# Shaping an antibody Fv against the sulfur carrier protein ThiS

ThiS is a small protein that carries sulfur in thiamine biosynthesis. The site in question covers several of its strands, the neighbouring loops and its glycine-rich C-terminal tail.

Target sequence: MKILVNGAETAIPEAATIAHVLDLLEFKGRFAVEINGEIIARSQYAHHHLAADDRVEVVRAIGGG

Starting Fv: VH: EVQLVESGGGLVQPGGSLRLSCAASGFGSDWWLVNWVRQAPGKGLEWVGEIFSVANDNTTHYAESVKGRFTISRDDSKNSLYLQMNSLKTEDTAVYYCARDDWIRMSDKNGPEENYPWGQGTTVTVSS VL: DIVMTQTPLSLSVTPGQPASISCKSSQSLVYSNGRTFLNWVLQKPGQSPQRLIYEASNLFSGVPDRFSGSGSGTDFTLKISRVEAEDVGVYYCMQDYELTTFGQGTKLEIK

Computed backbone of the complex, before any changes:
């Protein structure tokens, strides 16, 4: 199935979780995940199954401190 | 306007405990990252640890030098974060700052919306 | 931990002259999307640290145009085109790629 990750079409397995997508795309460090405008708790990454046409945005802390 | 104020510093003996506070406006349910950073007298800046917002289940990380001894927590009812320091050592003597990060989407080209100031710092002295 | 190494550790500059500070990281700070997690912070005498630059080259709001940052990968530079008296202080590079670490600091003085 297809989703949008940071605005780019991305093919993923059916019923893939947020954790699977983050691992596939090798996101590391200080970030949070927004699905369709809603921030998803980190504890849910392994349990939140993505649906077709979901908009996944990776957001990152920027602060210099 | 976000403002950070550290407090709770003081003189404590080695092996003692102390709790620092970081008071800030705008802590609501929005996700945020706050860092504790310290500076020993005449030395450079050293990162102590961080706490993520409720949206990140208040996840914490610590520098190896303080892991197991320091705990960062938050209390939304008081718009405050805390640094609980246990088993204090003379090497923990420093000014302690809290600093809040902004968030940006990785897909955006925009920078941070605000330049959040660091707090003014609170001094911890660990000596016998 | 990612080690951040600054050079020089001290710099004395005549007002109106340029200044340049180097920062090297022990590993690449470039993320998979090409963004770089290197920042610069200034601590003026008797003050709390203040933010200057994020993502190697972008000025925080309110930072004067005479400041600029450059570099990629592991080698970064902060430049001041014309040093003013208010620029005195200690400059730190810091990475937020994996946890947070600071360079040793570079003390800028007016001579």

Antibody residues are marked HC (heavy chain) or LC (light chain), and unmarked residues belong to the target. Numbering runs sequentially along each chain. The site offers charged side chains such as R30, E34 and R60, nonpolar ones such as I39, V59 and I62, and the bare backbone of G63 to G65.

Nothing here is measured: structures and binding effects are all computational predictions. Each candidate is built on the best design so far and compared with it.

## HC D102→Q

Q: Is there any binding benefit from HC D102→Q in CDR-H3?

A: Neither benefit nor harm is predicted, so aspartate stays. Both residues form a backbone-to-backbone hydrogen bond with target I62. That bond uses no side-chain atoms, which probably explains why length and charge matter little here.

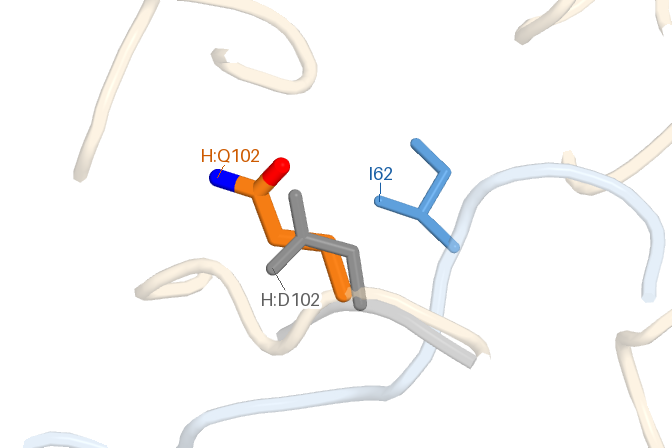
HC D102→Q beside target I62, with the old side chain in gray, the new one in orange and the target in blue. Dashes in these pictures mark polar contacts in a single prediction; the text follows the consensus of the predictions, so the two can differ.

## HC W103→F

Q: Does the candidate with HC W103→F, in CDR-H3, retain less affinity than the best design so far?

A: No, it is predicted to hold more, and the mutation is carried forward. Tryptophan lies against target F31, A32, V59 and R60, whereas phenylalanine settles on V59, R60 and A61. HC W31 picks up the contact with A32, though HC D101 loses its salt bridge to R30. The smaller ring may fit this strand better while leaving room for its neighbours.

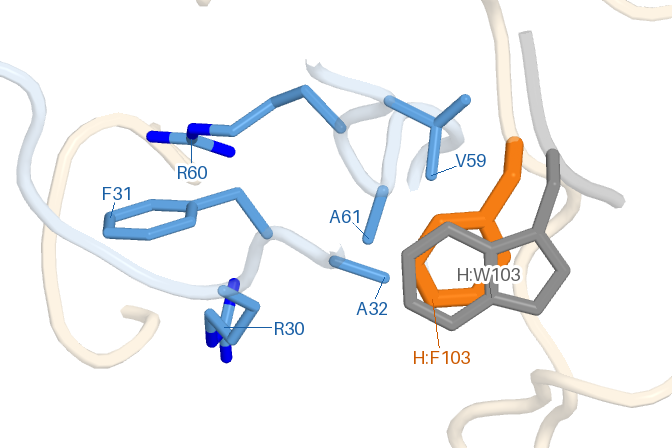
HC W103→F among target F31, A32, V59, R60 and A61.

## HC K109→R

Q: Suppose we introduce HC K109→R in CDR-H3. What happens to binding?

A: Predicted binding stays put, and lysine is kept. Neither side chain makes lasting contact with ThiS, so exchanging one positive residue for another has little apparent way to help.

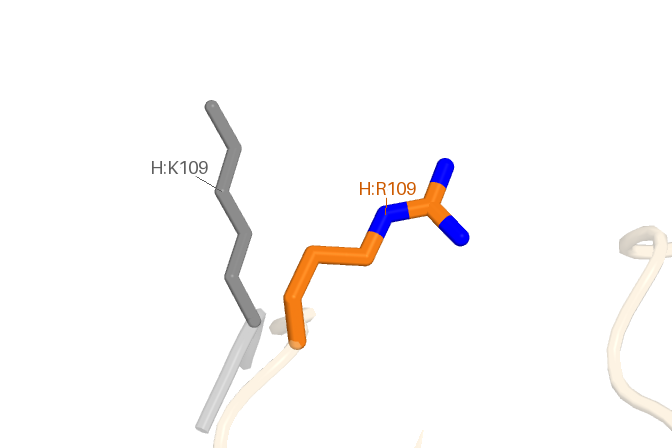
HC K109→R, with no target residue near enough to show.

## HC D57→Y

Q: Does binding gain anything from HC D57→Y in CDR-H2?

A: No, it is a predicted liability and is dropped. Aspartate rests against target A41 and hydrogen-bonds to the backbone of R42 and S43. Tyrosine cannot be placed reliably, so its contacts are unknown. Plausibly, a bulky ring cannot replace a compact hydrogen-bond acceptor so close to the target backbone.

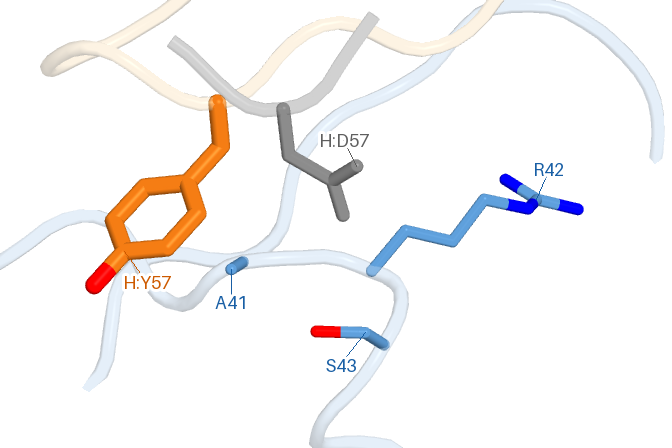
HC D57→Y near target A41, R42 and S43.

## LC D96→Y

Q: Is affinity lower with LC D96→Y in CDR-L3?

A: Yes, computed affinity is lower, so aspartate remains. It hydrogen-bonds to the backbone of target G63, while its own backbone bonds to R60. Tyrosine instead lies along A61, I62 and G63 and bonds to the I62 backbone, with its own backbone now engaging R30. HC N35 also loses its bond to G65. The added packing apparently does not repay the disturbed hydrogen bonds around the tail.

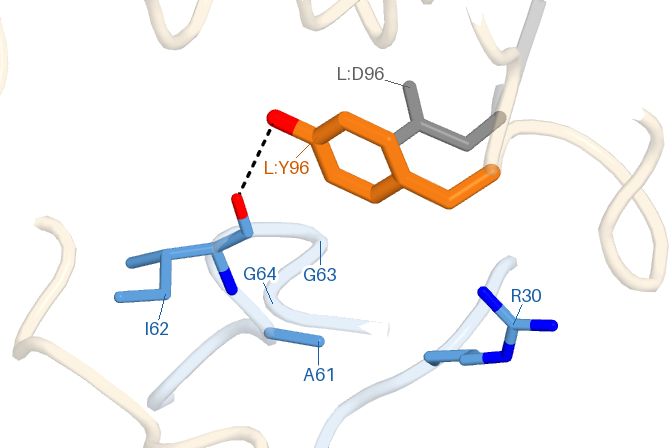
LC D96→Y with target R30 and A61 through G64.

## HC E50→I

Q: What happens to binding if we make HC E50→I in CDR-H2?

A: Binding is predicted to decrease, and glutamate stays. Glutamate both touches target R30 and forms a salt bridge with it. Isoleucine preserves the touch but cannot pair with the charge, which is the likely cost.

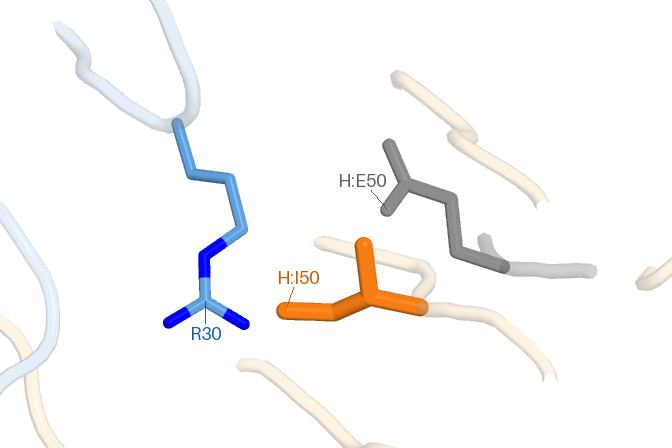
HC E50→I next to target R30.

## HC N35→L

Q: Any benefit from HC N35→L in CDR-H1?

A: None. It is modelled as a liability and set aside. Asparagine sits against the target's terminal G65 and hydrogen-bonds to its backbone. Leucine is similar in size and still reaches G65, but its side chain cannot make that bond. The end of the tail seems to need a polar partner.

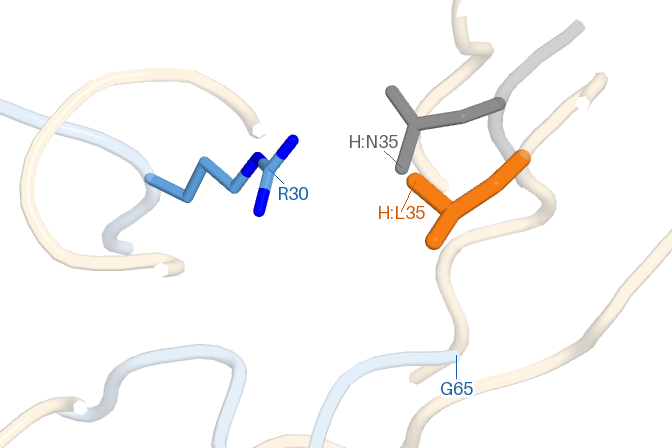
HC N35→L with target R30 and G65.

## LC T100→I

Q: Does LC T100→I, in CDR-L3, leave the antibody with less affinity?

A: Yes, it is expected to retain less, so threonine is kept. A hydrogen bond to target R30 gives way to simple packing, and HC N35 loses its hold on G65. HC D101 regains a salt bridge to R30, without rescuing the candidate. As at HC 50, a hydrocarbon appears to be a poor substitute for a polar group beside this arginine.

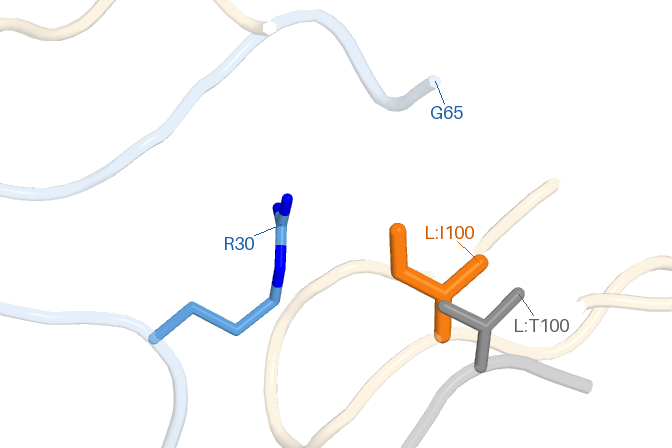
LC T100→I with target R30 and G65.

## HC W31→Y

Q: Say we introduce HC W31→Y in CDR-H1. How does binding respond?

A: Predicted binding increases, making this the best design so far. Tyrosine keeps tryptophan's contacts with target A32, I39 and V59 and gives up the one with E34. Elsewhere, HC R105 gains a salt bridge to E57, and contacts with the tail are both gained and lost. A smaller aromatic seems sufficient for this nonpolar patch, and part of the gain may be indirect.

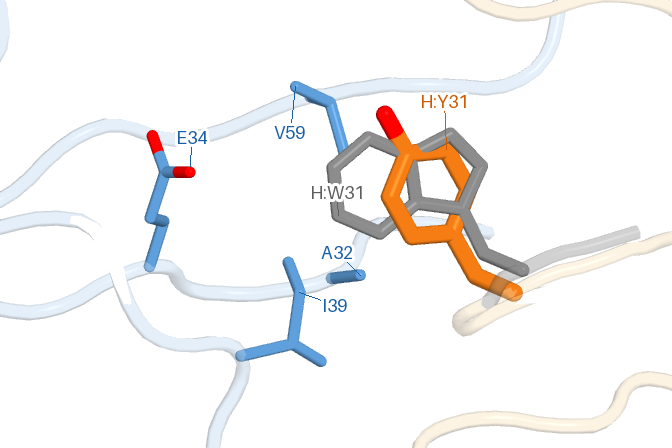
HC W31→Y among target A32, E34, I39 and V59.

## HC F52→L

Q: Is anything gained from HC F52→L in CDR-H2?

A: The prediction shows no benefit and no harm, so phenylalanine stays. The ring touches target R30, F31 and R42, while leucine reaches only R30 and R42. New hydrogen bonds from HC Y31 to E34 and from HC D57 to S43 may offset the loss.

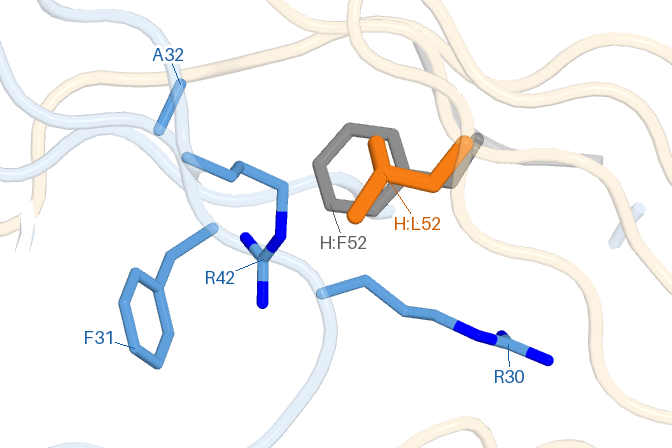
HC F52→L with target R30, F31, A32 and R42.

## HC D101→T

Q: Does the candidate with HC D101→T, in CDR-H3, hold the target less tightly?

A: No, its computed affinity is about the same, and the mutation is not adopted. Aspartate touches target G64 and hydrogen-bonds to the G65 backbone. Threonine leans on A61 and I62 instead, while LC R51 and LC D96 gain bonds to the G64 backbone. This looks like an even trade.

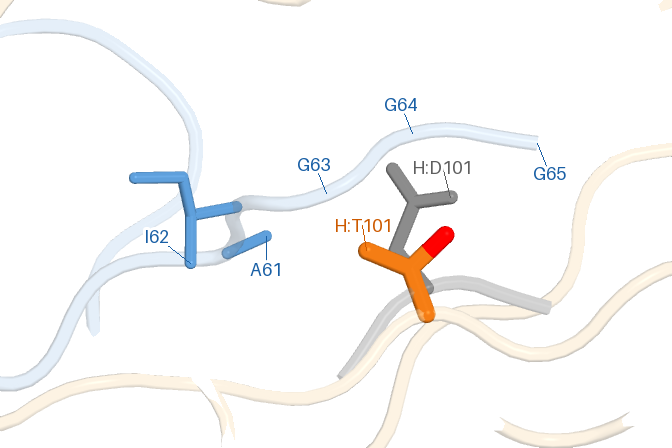
HC D101→T along target A61 through G65.

## HC A55→L

Q: If we introduce HC A55→L in CDR-H2, what happens to binding?

A: Modelled binding increases, and leucine is carried forward. Alanine reaches only target A41, but leucine spans I39, I40 and A41. HC D57 also exchanges its bond to the S43 backbone for a salt bridge with R42, and LC Y97 meets K28. Fuller coverage of a nonpolar loop by a larger aliphatic side chain is a likely source of the gain.

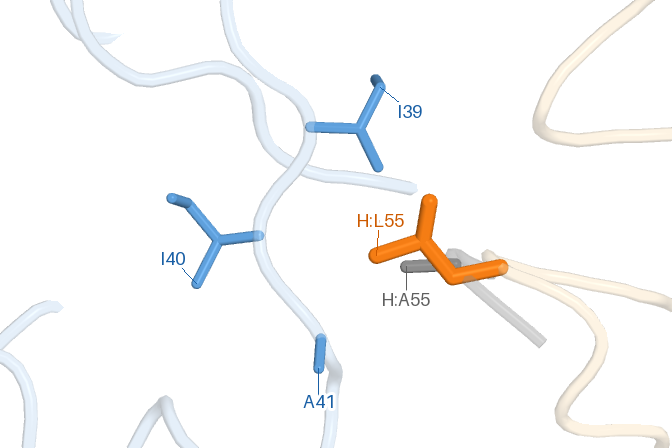
HC A55→L beside target I39, I40 and A41.

## HC F52→L in the presence of HC L55

Q: With leucine now at HC 55, is there any benefit from HC F52→L?

A: None. Predicted binding is far worse, and phenylalanine is retained. Leucine again keeps target R30 and loses F31. This time HC D57 also loses its salt bridge and hydrogen bond to R42, and LC Y97 lets go of K28.

Only HC 55 differs from the earlier, neutral test, so the ring may support the loop arrangement that comes with HC L55. A mutation tolerated in one setting can be costly in another.

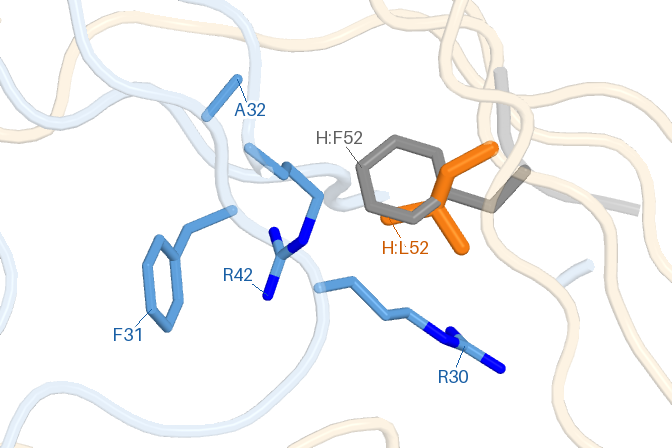
HC F52→L with target R30, F31, A32 and R42.

## HC D57→G

Q: Does HC D57→G, in CDR-H2, leave less affinity than the best design so far has?

A: Yes, less is predicted, so aspartate stays. Glycine still bonds to target R42 through its backbone, but the salt bridge is gone. Since both tyrosine and glycine fall short here, the short acidic side chain itself appears to matter.

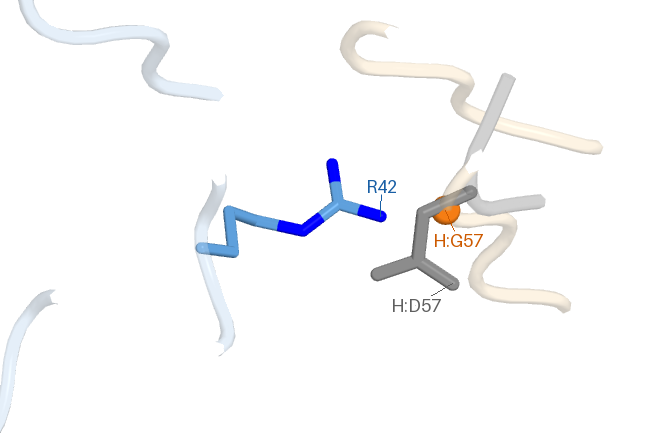
HC D57→G next to target R42.

## HC L55→F

Q: Suppose we make HC L55→F in CDR-H2. Which way does binding go?

A: It is predicted to decrease, and leucine is kept. Phenylalanine touches target I39 and A41 but misses I40, which leucine reaches. Farther off, LC Y31 loses R60 and LC F37 loses I62. Leucine outperforms both alanine and phenylalanine, suggesting that shape counts as well as size.

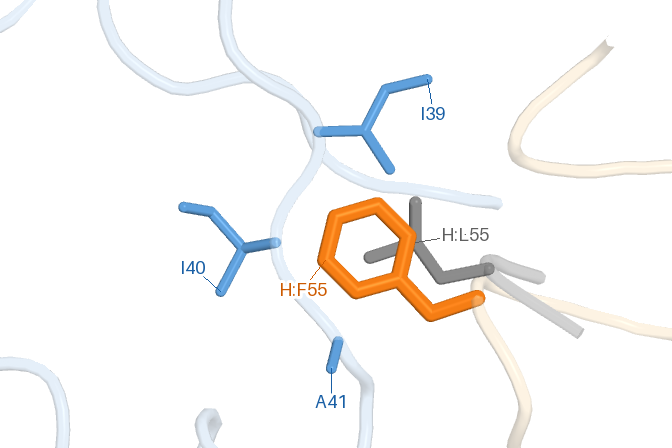
HC L55→F beside target I39, I40 and A41.

## LC Y31→L

Q: Does LC Y31→L in CDR-L1 bring any binding benefit?

A: No benefit is predicted, nor any harm, and tyrosine remains. It lies against target F27, K28 and R60, hydrogen-bonding to R60 and the K28 backbone. Leucine keeps only the packing with F27 and R60. The contacts do not explain why those losses cost so little.

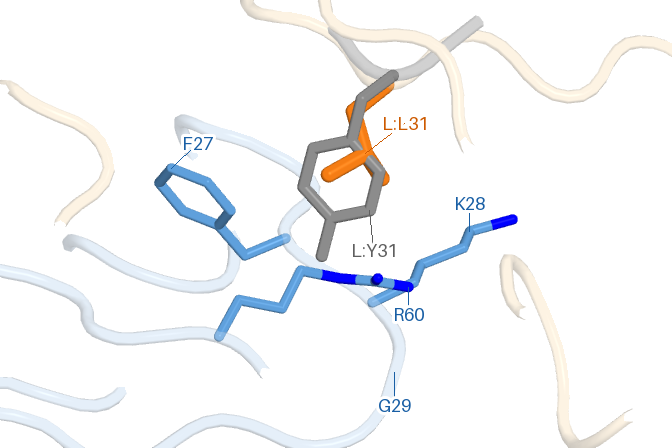
LC Y31→L with target F27, K28, G29 and R60.

## What ThiS wants from a binder

The best design overall combines HC W31→Y, HC A55→L and HC W103→F. It is predicted to bind far better than the starting Fv, with moderate confidence in the modelled interface.

Final Fv: VH: EVQLVESGGGLVQPGGSLRLSCAASGFGSDYWLVNWVRQAPGKGLEWVGEIFSVLNDNTTHYAESVKGRFTISRDDSKNSLYLQMNSLKTEDTAVYYCARDDFIRMSDKNGPEENYPWGQGTTVTVSS VL: DIVMTQTPLSLSVTPGQPASISCKSSQSLVYSNGRTFLNWVLQKPGQSPQRLIYEASNLFSGVPDRFSGSGSGTDFTLKISRVEAEDVGVYYCMQDYELTTFGQGTKLEIK

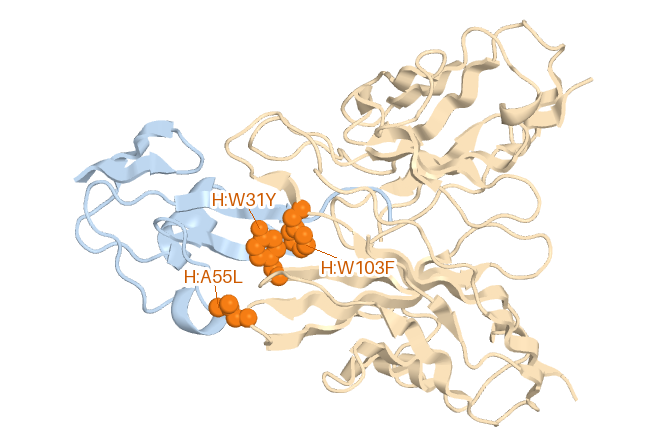
The final complex, with ThiS in pale blue, the antibody in pale orange and the side chains that differ from the start as orange spheres.

In this model, the backbone of HC D102, HC I104 and HC M106 pairs with target I62, R60 and V58, while HC R105 forms a salt bridge with E34. Around that core, the predictions favor well-fitted side chains over sheer bulk: phenylalanine at HC 103 against V59 to A61, tyrosine at HC 31 over A32, I39 and V59, and leucine at HC 55 across I39 to A41. With that leucine present, they strongly favor keeping HC F52 against R30 and F31.

They also favor polar partners for the target's arginines and tail: HC E50 and LC T100 for R30, HC D57 for R42, and HC N35 and LC D96 for the terminal glycines. They argue against hydrophobic or aromatic replacements at those polar positions, glycine at HC 57, phenylalanine at HC 55, and tryptophan at HC 31 or HC 103.